Shaping a nanobody against a NIPSNAP family protein

A methionine stood out on a helix of the target, its flexible, oily side chain lying among several residues of the binder. That target was a NIPSNAP family containing protein from Pseudomonadota, and the binder was a nanobody. Every structure and every change in binding described here came from a computer model that predicted and scored interfaces, and none was measured.

Target sequence: MLYDVRTYTCRAGTLKKHLSLYAQSGFDIQRHHLGEPLAYLQTETGNVNSYTHIWIYQNAADREQRRATLQRDPKWQDYLMESAQAGYLLSQETRLMVPTSFFKP

Starting nanobody: QVQLQESGGGLVQAGGSLRLSCAASGYDISTDPIAWYRQAPGKEREFVAAINPSGKTKYADSVKGRFTISRDNAKNTVYLQMNSLKPEDTAVYYCAAFDVPVGPRGLYWGQGTQVTVSS

The predicted pose of the binder on its target:
Amino acid sequence: MLYDVRTYTCRAGTLKKHLSLYAQSGFDIQRHHLGEPLAYLQTETGNVNSYTHIWIYQNAADREQRRATLQRDPKWQDYLMESAQAGYLLSQETRLMVPTSFFKP
Amino acid sequence: QVQLQESGGGLVQAGGSLRLSCAASGYDISTDPIAWYRQAPGKEREFVAAINPSGKTKYADSVKGRFTISRDNAKNTVYLQMNSLKPEDTAVYYCAAFDVPVGPRGLYWGQGTQVTVSS
């Protein structure tokens, strides 16, 4: 199992606007191609203008294939351009992780 | 590996025109959207225009009616035609590729091309 851990940072005061746009125009499309996310979490302390979401894949080939189908979806492409025009997102970090041997989520 | 190379910048008088080009490799603009951004000195990088594979476009309000984004899929190249240029259009212009499933700000950037508009 491969875990794609993603933390996105928004401009101060825009996280709620971004999450609304994503929930309305992007989330269902992304879920259709990638499956159910493990988590969607807003940062409570520290950089409170950020959120973390986690996706699960069988392996790197599965991740590549499902991401390719998402990228080609016209509705996802429309969301990407709308989000770019809105300008709420500042940055993102991604980490590919695997479970430890002693704990399987 | 995605590589984006911008060109066509330069010095132009207010009211003039320039056409920017962005040659892409490792990123297929016939199947993926691509955008232009700009950054003026001391300011944040801002959205200018985007185009998707179907030809749908989006523009920042500040450039609507003056700038036109277009593409040539055979050359894997996107263009920004900039008309009626103003001093406030002075910036480094960047081509940007969207990385899936990164969301809008997981952009992959070129090195940029300088546009300077004199009054």

Numbering ran sequentially along each chain, with no antibody scheme. The methionine was the target's Met81, and at the start it touched the binder's Pro33 in CDR1 and Ala50, Asn52, Lys56 and Lys58 in CDR2. The binder's CDR3 met target Leu80 and Ala84 on the same helix and reached Leu90 and Gln92 on a strand. Each round made substitutions in the current lead, the best nanobody up to that point.

1. The first round changed proline 104 to lysine and glycine 106 to aspartate, both in CDR3, and the variant ranked higher than the start. The proline had made no steady contact, whereas the lysine brushed target Glu93 and Thr94. Position 106 gave up its backbone hydrogen bond to target Gln92. The pose shifted, with binder Pro33 moving from target Gln77 to Leu80 and binder Tyr37 bonding to the backbone of target Ala84. The predicted gain may have come from this resettling, and the variant became the current lead.

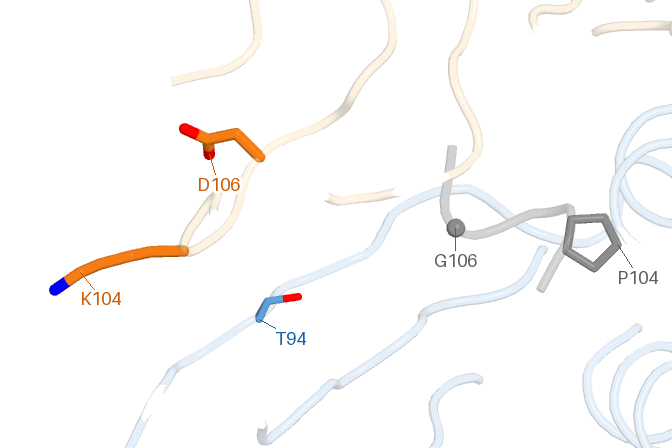
Proline 104 to lysine and glycine 106 to aspartate, with the old binder overlaid on the new pose, old side chains gray, new ones orange and target Thr94 blue. Dashes in these pictures mark polar contacts in a single prediction; only those that persist from model to model count as bonds in the text.

2. Next came alanine 35 to valine and isoleucine 51 to tryptophan, a pair that was far inferior by the score. The valine sat more fully against target Ala84, but the tryptophan only grazed target Met81, as the isoleucine had. Binder Pro33 lost target Leu80, and binder Lys58 lost target Gln85, so the added bulk may have disturbed the fit along the helix.

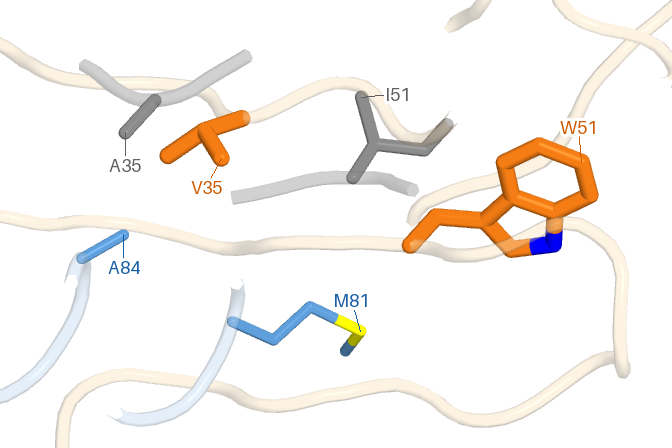
Alanine 35 to valine and isoleucine 51 to tryptophan, with target Met81 and Ala84.

3. Changing alanine 50 to tryptophan and threonine 57 to tryptophan gave a large predicted loss. The model could not place this variant reliably, so its contacts were unknown. The small alanine had rested directly against target Met81, which the threonine hardly reached, and a plausible reading was that there was too little room for the large rings.

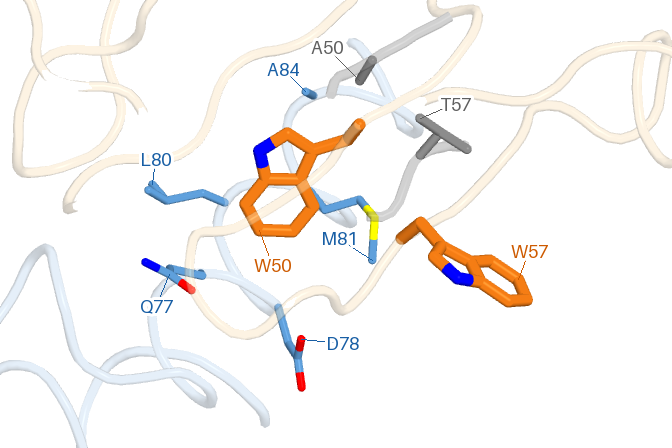
Alanine 50 to tryptophan and threonine 57 to tryptophan, with target Leu80, Met81 and Ala84.

4. This round combined proline 33 to phenylalanine, isoleucine 51 to phenylalanine, glycine 103 to leucine and tyrosine 108 to isoleucine. It ranked lower. Binder Phe33 added target Ala84 to its contacts, but position 103 lost its backbone hydrogen bond with target Thr94, and position 108 let go of target Ser91 and Gln92. Losses along the strand seemed to outweigh the extra contact on the helix.

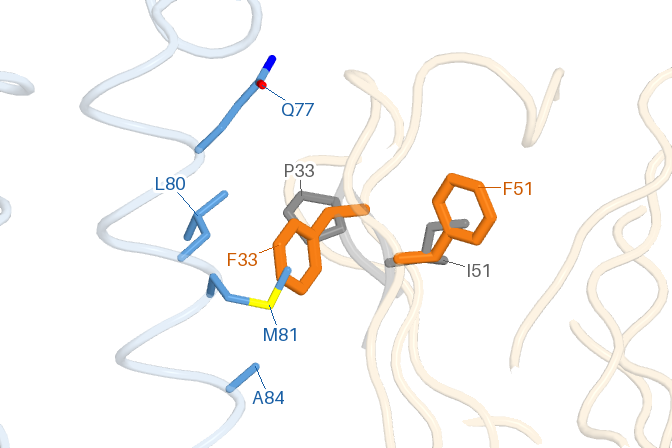
Proline 33 to phenylalanine and isoleucine 51 to phenylalanine, with target Leu80, Met81 and Ala84.

5. With asparagine 52 to tryptophan, proline 53 to glutamine, threonine 57 to serine and arginine 105 to serine, the design ranked far lower. No trustworthy pose emerged. In the current lead, binder Asn52, Pro53 and Arg105 had leaned on target Met81, Gln77 and Glu93 respectively, so contacts on both helix and strand were at stake, and no single substitution could be blamed.

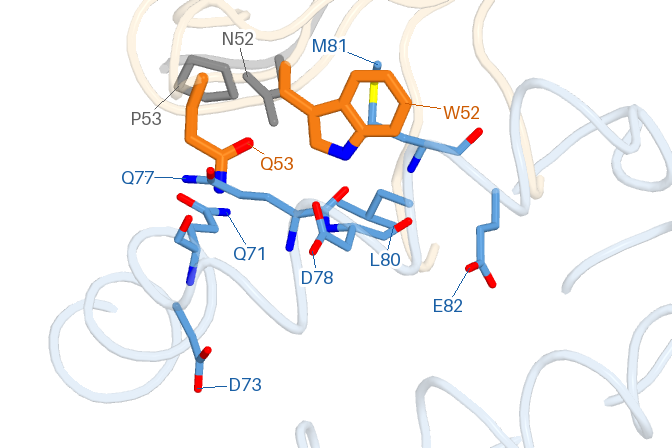
Asparagine 52 to tryptophan and proline 53 to glutamine, overlaid on the earlier pose, with target Gln77, Asp78 and Met81.

6. Asparagine 52 to threonine, together with lysine 104 to leucine, was inferior by the score. The threonine stayed against target Met81, and the leucine gained a hydrogen bond between its backbone and that of target Thr94. Binder Val100 slipped off target Gln92, but these mixed changes did not clearly explain the result.

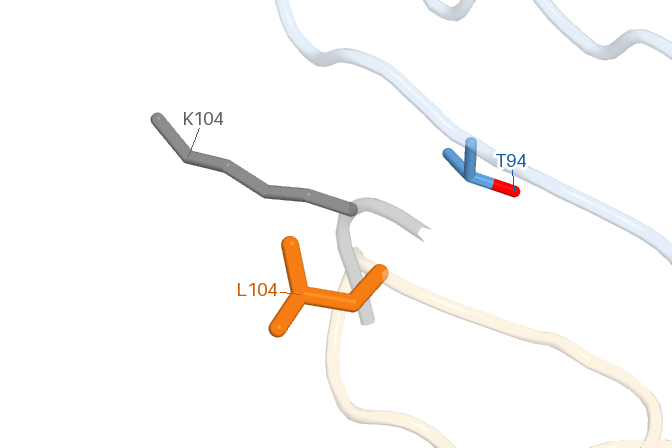
Lysine 104 to leucine, with target Thr94.

7. Changing asparagine 52 to methionine and leucine 107 to asparagine brought a predicted loss. The new methionine reached target Gln77 as well as Met81, but binder Ala50 lost its own contact with Met81, and position 107 came away from target Ser91. The longer side chain at 52 may have displaced useful packing nearby.

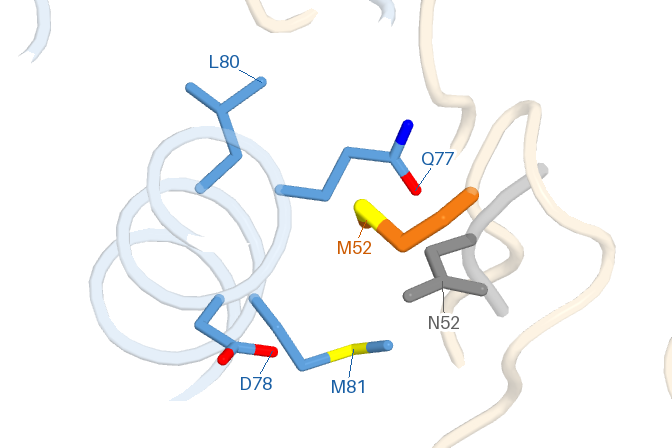
Asparagine 52 to methionine, with target Gln77, Asp78, Leu80 and Met81.

8. The next variant carried isoleucine 51 to leucine, serine 54 to tyrosine, proline 101 to tyrosine and aspartate 106 to tyrosine, and it ranked about level. Binder Tyr54 lay on target Pro74 and bonded to the backbone of target Arg72, while binder Tyr106 covered target Leu89, Leu90 and Ser91. The pose shifted, however, and position 101 lost its backbone bond to target Arg63, as binder Pro33 and Pro53 lost packing on target Leu80 and Gln77. Gains and losses apparently cancelled, and the current lead stayed.

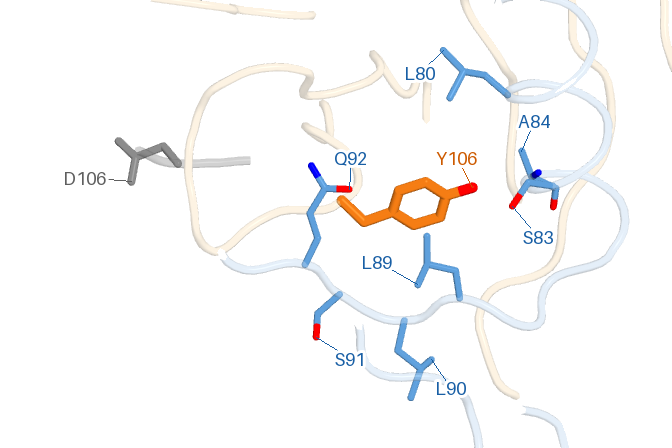
Aspartate 106 to tyrosine, with the old binder overlaid on the new pose beside target Ala84, Leu89, Leu90 and Ser91.

9. Asparagine 52 to threonine returned, now with arginine 105 to asparagine, and the design was far inferior by the score. The threonine again touched target Met81. The arginine had rested on target Glu93, whereas the shorter asparagine only skimmed the strand. Round 6 shared the threonine and fell less, which suggested that a long, positive side chain was useful near that glutamate.

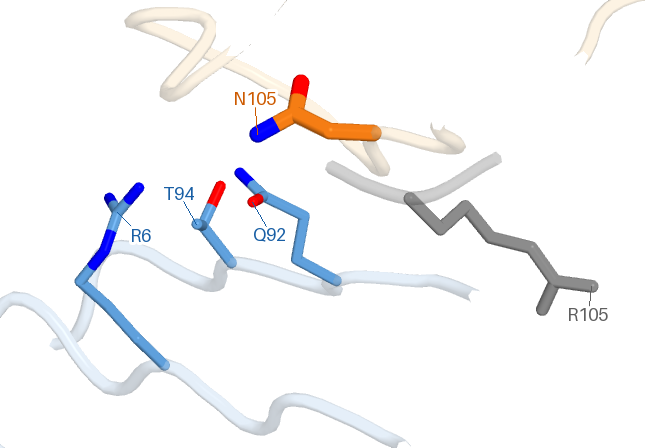
Arginine 105 to asparagine, with the old binder overlaid on the new pose beside target Arg6, Gln92 and Thr94.

10. This round combined serine 54 to methionine, threonine 57 to glutamine, leucine 107 to aspartate and tyrosine 108 to tryptophan. It was superior by the score. Where the serine had hardly reached the helix, the methionine lay against target Pro74 and Gln77. The tryptophan kept target Ser91 and Gln92 and added Leu89 and Leu90, while position 57 stayed peripheral and 107 lost contact. Broader hydrophobic packing was a likely cause, though no substitution was tested alone. All four passed into the new current lead.

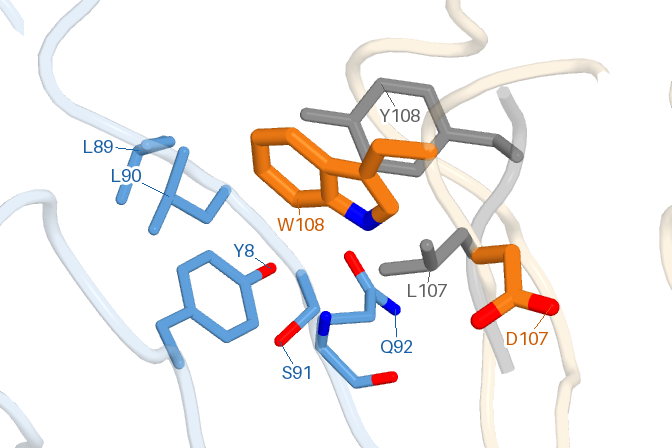
Tyrosine 108 to tryptophan and leucine 107 to aspartate, with target Leu89, Leu90, Ser91 and Gln92.

11. Methionine 54 to leucine and phenylalanine 98 to methionine left the ranking essentially unchanged. The leucine held target Pro74 but not Gln77, and the methionine at 98 touched target Ala84 as the ring had. Both positions seemed to tolerate another hydrophobic side chain, but neither substitution was carried forward.

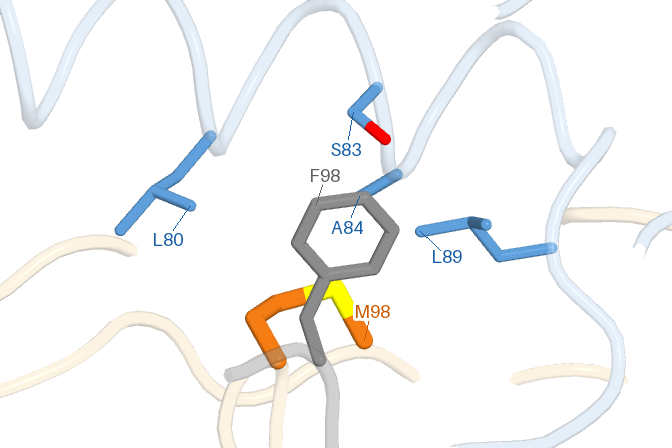
Phenylalanine 98 to methionine, with target Leu80, Ser83, Ala84 and Leu89.

12. Then came asparagine 52 to threonine, valine 102 to proline, lysine 104 to serine and tryptophan 108 to tyrosine, and the predicted loss was large. Position 102 still met target Leu96, but the serine made no lasting contact, and the smaller ring at 108 gave up target Leu89 and Ser91. Binder Pro101 also lost its backbone bond to target Arg63. A looser fit across CDR3 was one likely explanation.

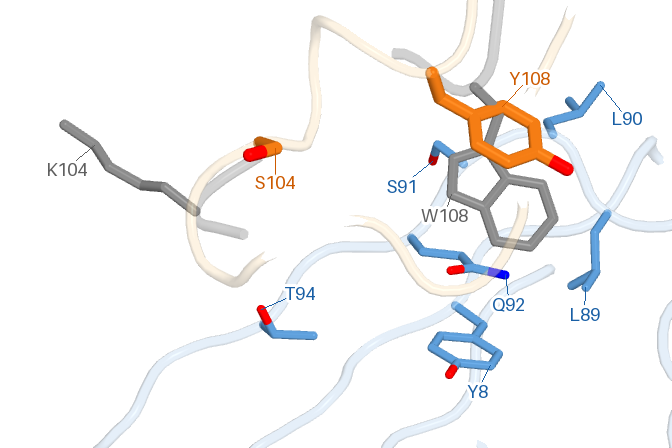
Tryptophan 108 to tyrosine and lysine 104 to serine, with target Leu89, Ser91, Gln92 and Thr94.

13. With proline 33 to leucine and methionine 54 to tyrosine, the design ranked higher. The proline had been resting on target Leu80, and the leucine spanned both Leu80 and Met81. The tyrosine kept target Pro74 and Gln77 and added a hydrogen bond to the backbone of target Arg72, as suited a ring tipped with a hydroxyl. Together these apparently outweighed lost hydrogen bonds to target Gln77 and Gln85, and the variant became the current lead.

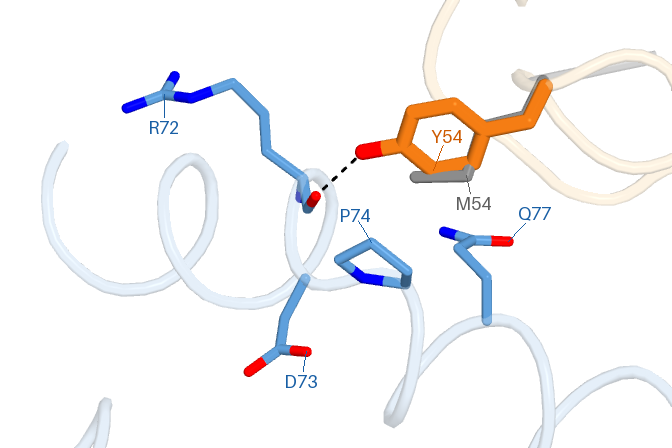
Methionine 54 to tyrosine, with target Arg72, Asp73, Pro74 and Gln77.

14. Proline 53 to threonine, lysine 56 to leucine, lysine 58 to valine and proline 101 to glutamine together ranked lower. Positions 53 and 101 kept their contacts with target Gln77 and Arg63, and the valine still met target Met81. The leucine, however, could not replace the salt bridge from binder Lys56 to target Asp78. That missing charge pair may have contributed, along with lost CDR3 contacts on target Gln92 and Glu93.

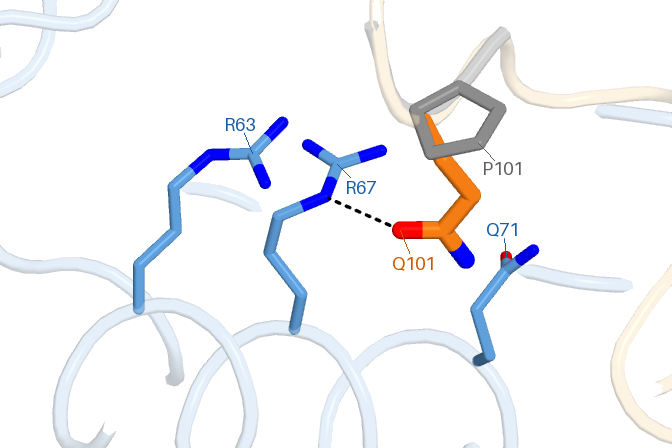
Proline 101 to glutamine, with target Arg63, Arg67 and Gln71.

15. Another variant joined alanine 50 to tyrosine, phenylalanine 98 to tryptophan, valine 102 to tyrosine and glycine 103 to serine. It was far inferior by the score. Position 98 left target Leu80 and Ala84 for Leu89 and Gln92, and position 102 lost target Leu96. Binder Tyr50 touched target Met81, but binder Lys58 no longer did. The serine's added hydrogen bonds to the strand seemingly could not offset the disturbed packing.

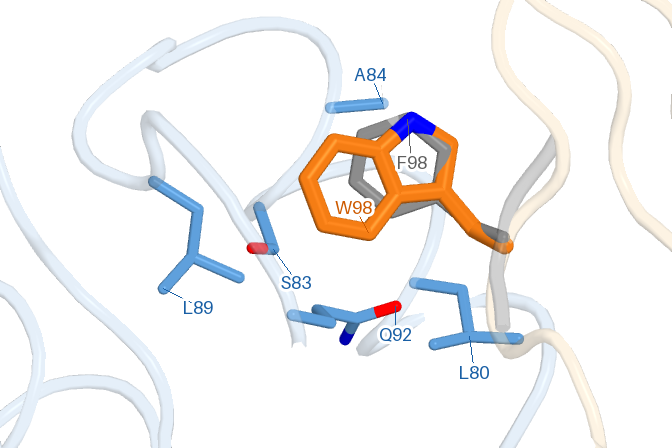
Phenylalanine 98 to tryptophan, with target Leu80, Ala84, Leu89 and Gln92.

16. Changing proline 53 to tyrosine, tyrosine 54 to leucine, glycine 103 to aspartate and lysine 104 to phenylalanine produced a predicted loss. Binder Tyr53 reached target Gln71 and Arg72, but position 54 lost its bond to the Arg72 backbone. CDR3 gave up backbone bonds with target Gln92 and Thr94 and its packing against Glu93. As in round 4, new helix contacts did not appear to compensate for losses on the strand.

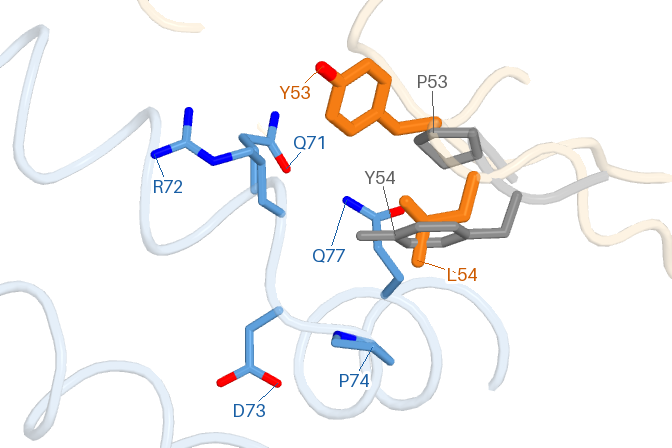
Tyrosine 54 to leucine and proline 53 to tyrosine, with target Gln71, Arg72, Pro74 and Gln77.

The best design overall came from round 13 and ranked far higher than the start. It carried Lys104 and Asp106 from round 1, Gln57, Asp107 and Trp108 from round 10, and Leu33 and Tyr54 from round 13, and its interface was predicted with confidence.

Final nanobody: QVQLQESGGGLVQAGGSLRLSCAASGYDISTDLIAWYRQAPGKEREFVAAINPYGKQKYADSVKGRFTISRDNAKNTVYLQMNSLKPEDTAVYYCAAFDVPVGKRDDWWGQGTQVTVSS

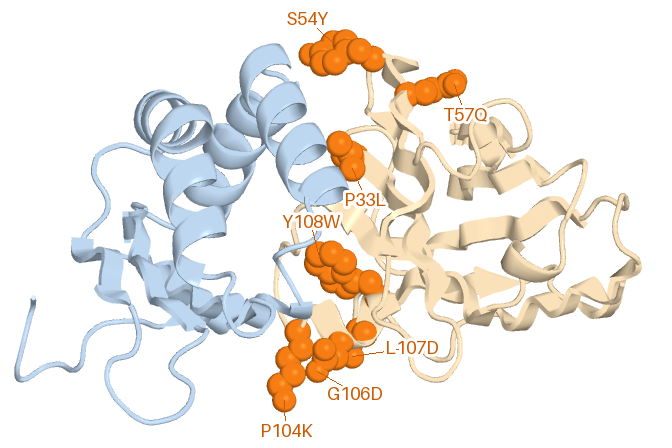
The whole final complex, with the target pale blue, the binder pale orange and side chains that differ from the start as orange spheres.

So what did this target want from a binder? On the helix, the predictions favored a fitted hydrophobic cover over target Leu80, Met81 and Ala84, made from the binder's leucine at 33, small alanine at 50 and phenylalanines at 47 and 98. At binder position 54 they favored a side chain large enough to reach target Pro74, with tyrosine also offering a hydrogen bond. Complementary charges surrounded this patch, pairing binder Lys56 with target Asp78, binder Glu44 with target Arg11, and binder Asp99 with target Arg6 and Arg67.

Along the strand, the predictions favored backbone pairing of binder Gly103 and Arg105 with target Thr94 and Gln92, long positive side chains near target Glu93, and a compact hydrophobic residue at binder 102 against target Leu96. Tryptophan at binder 108 accompanied a predicted gain, although its packing in the final model had narrowed to target Gln92.

The predictions disfavored variants with a large ring at binder position 50 and those that replaced binder Asn52, Gly103 or Arg105. Because substitutions always came in groups, these warnings remained inferences. More broadly, added bulk tended to fare poorly when it cost the binder its existing fit on the helix or its backbone bonds along the strand.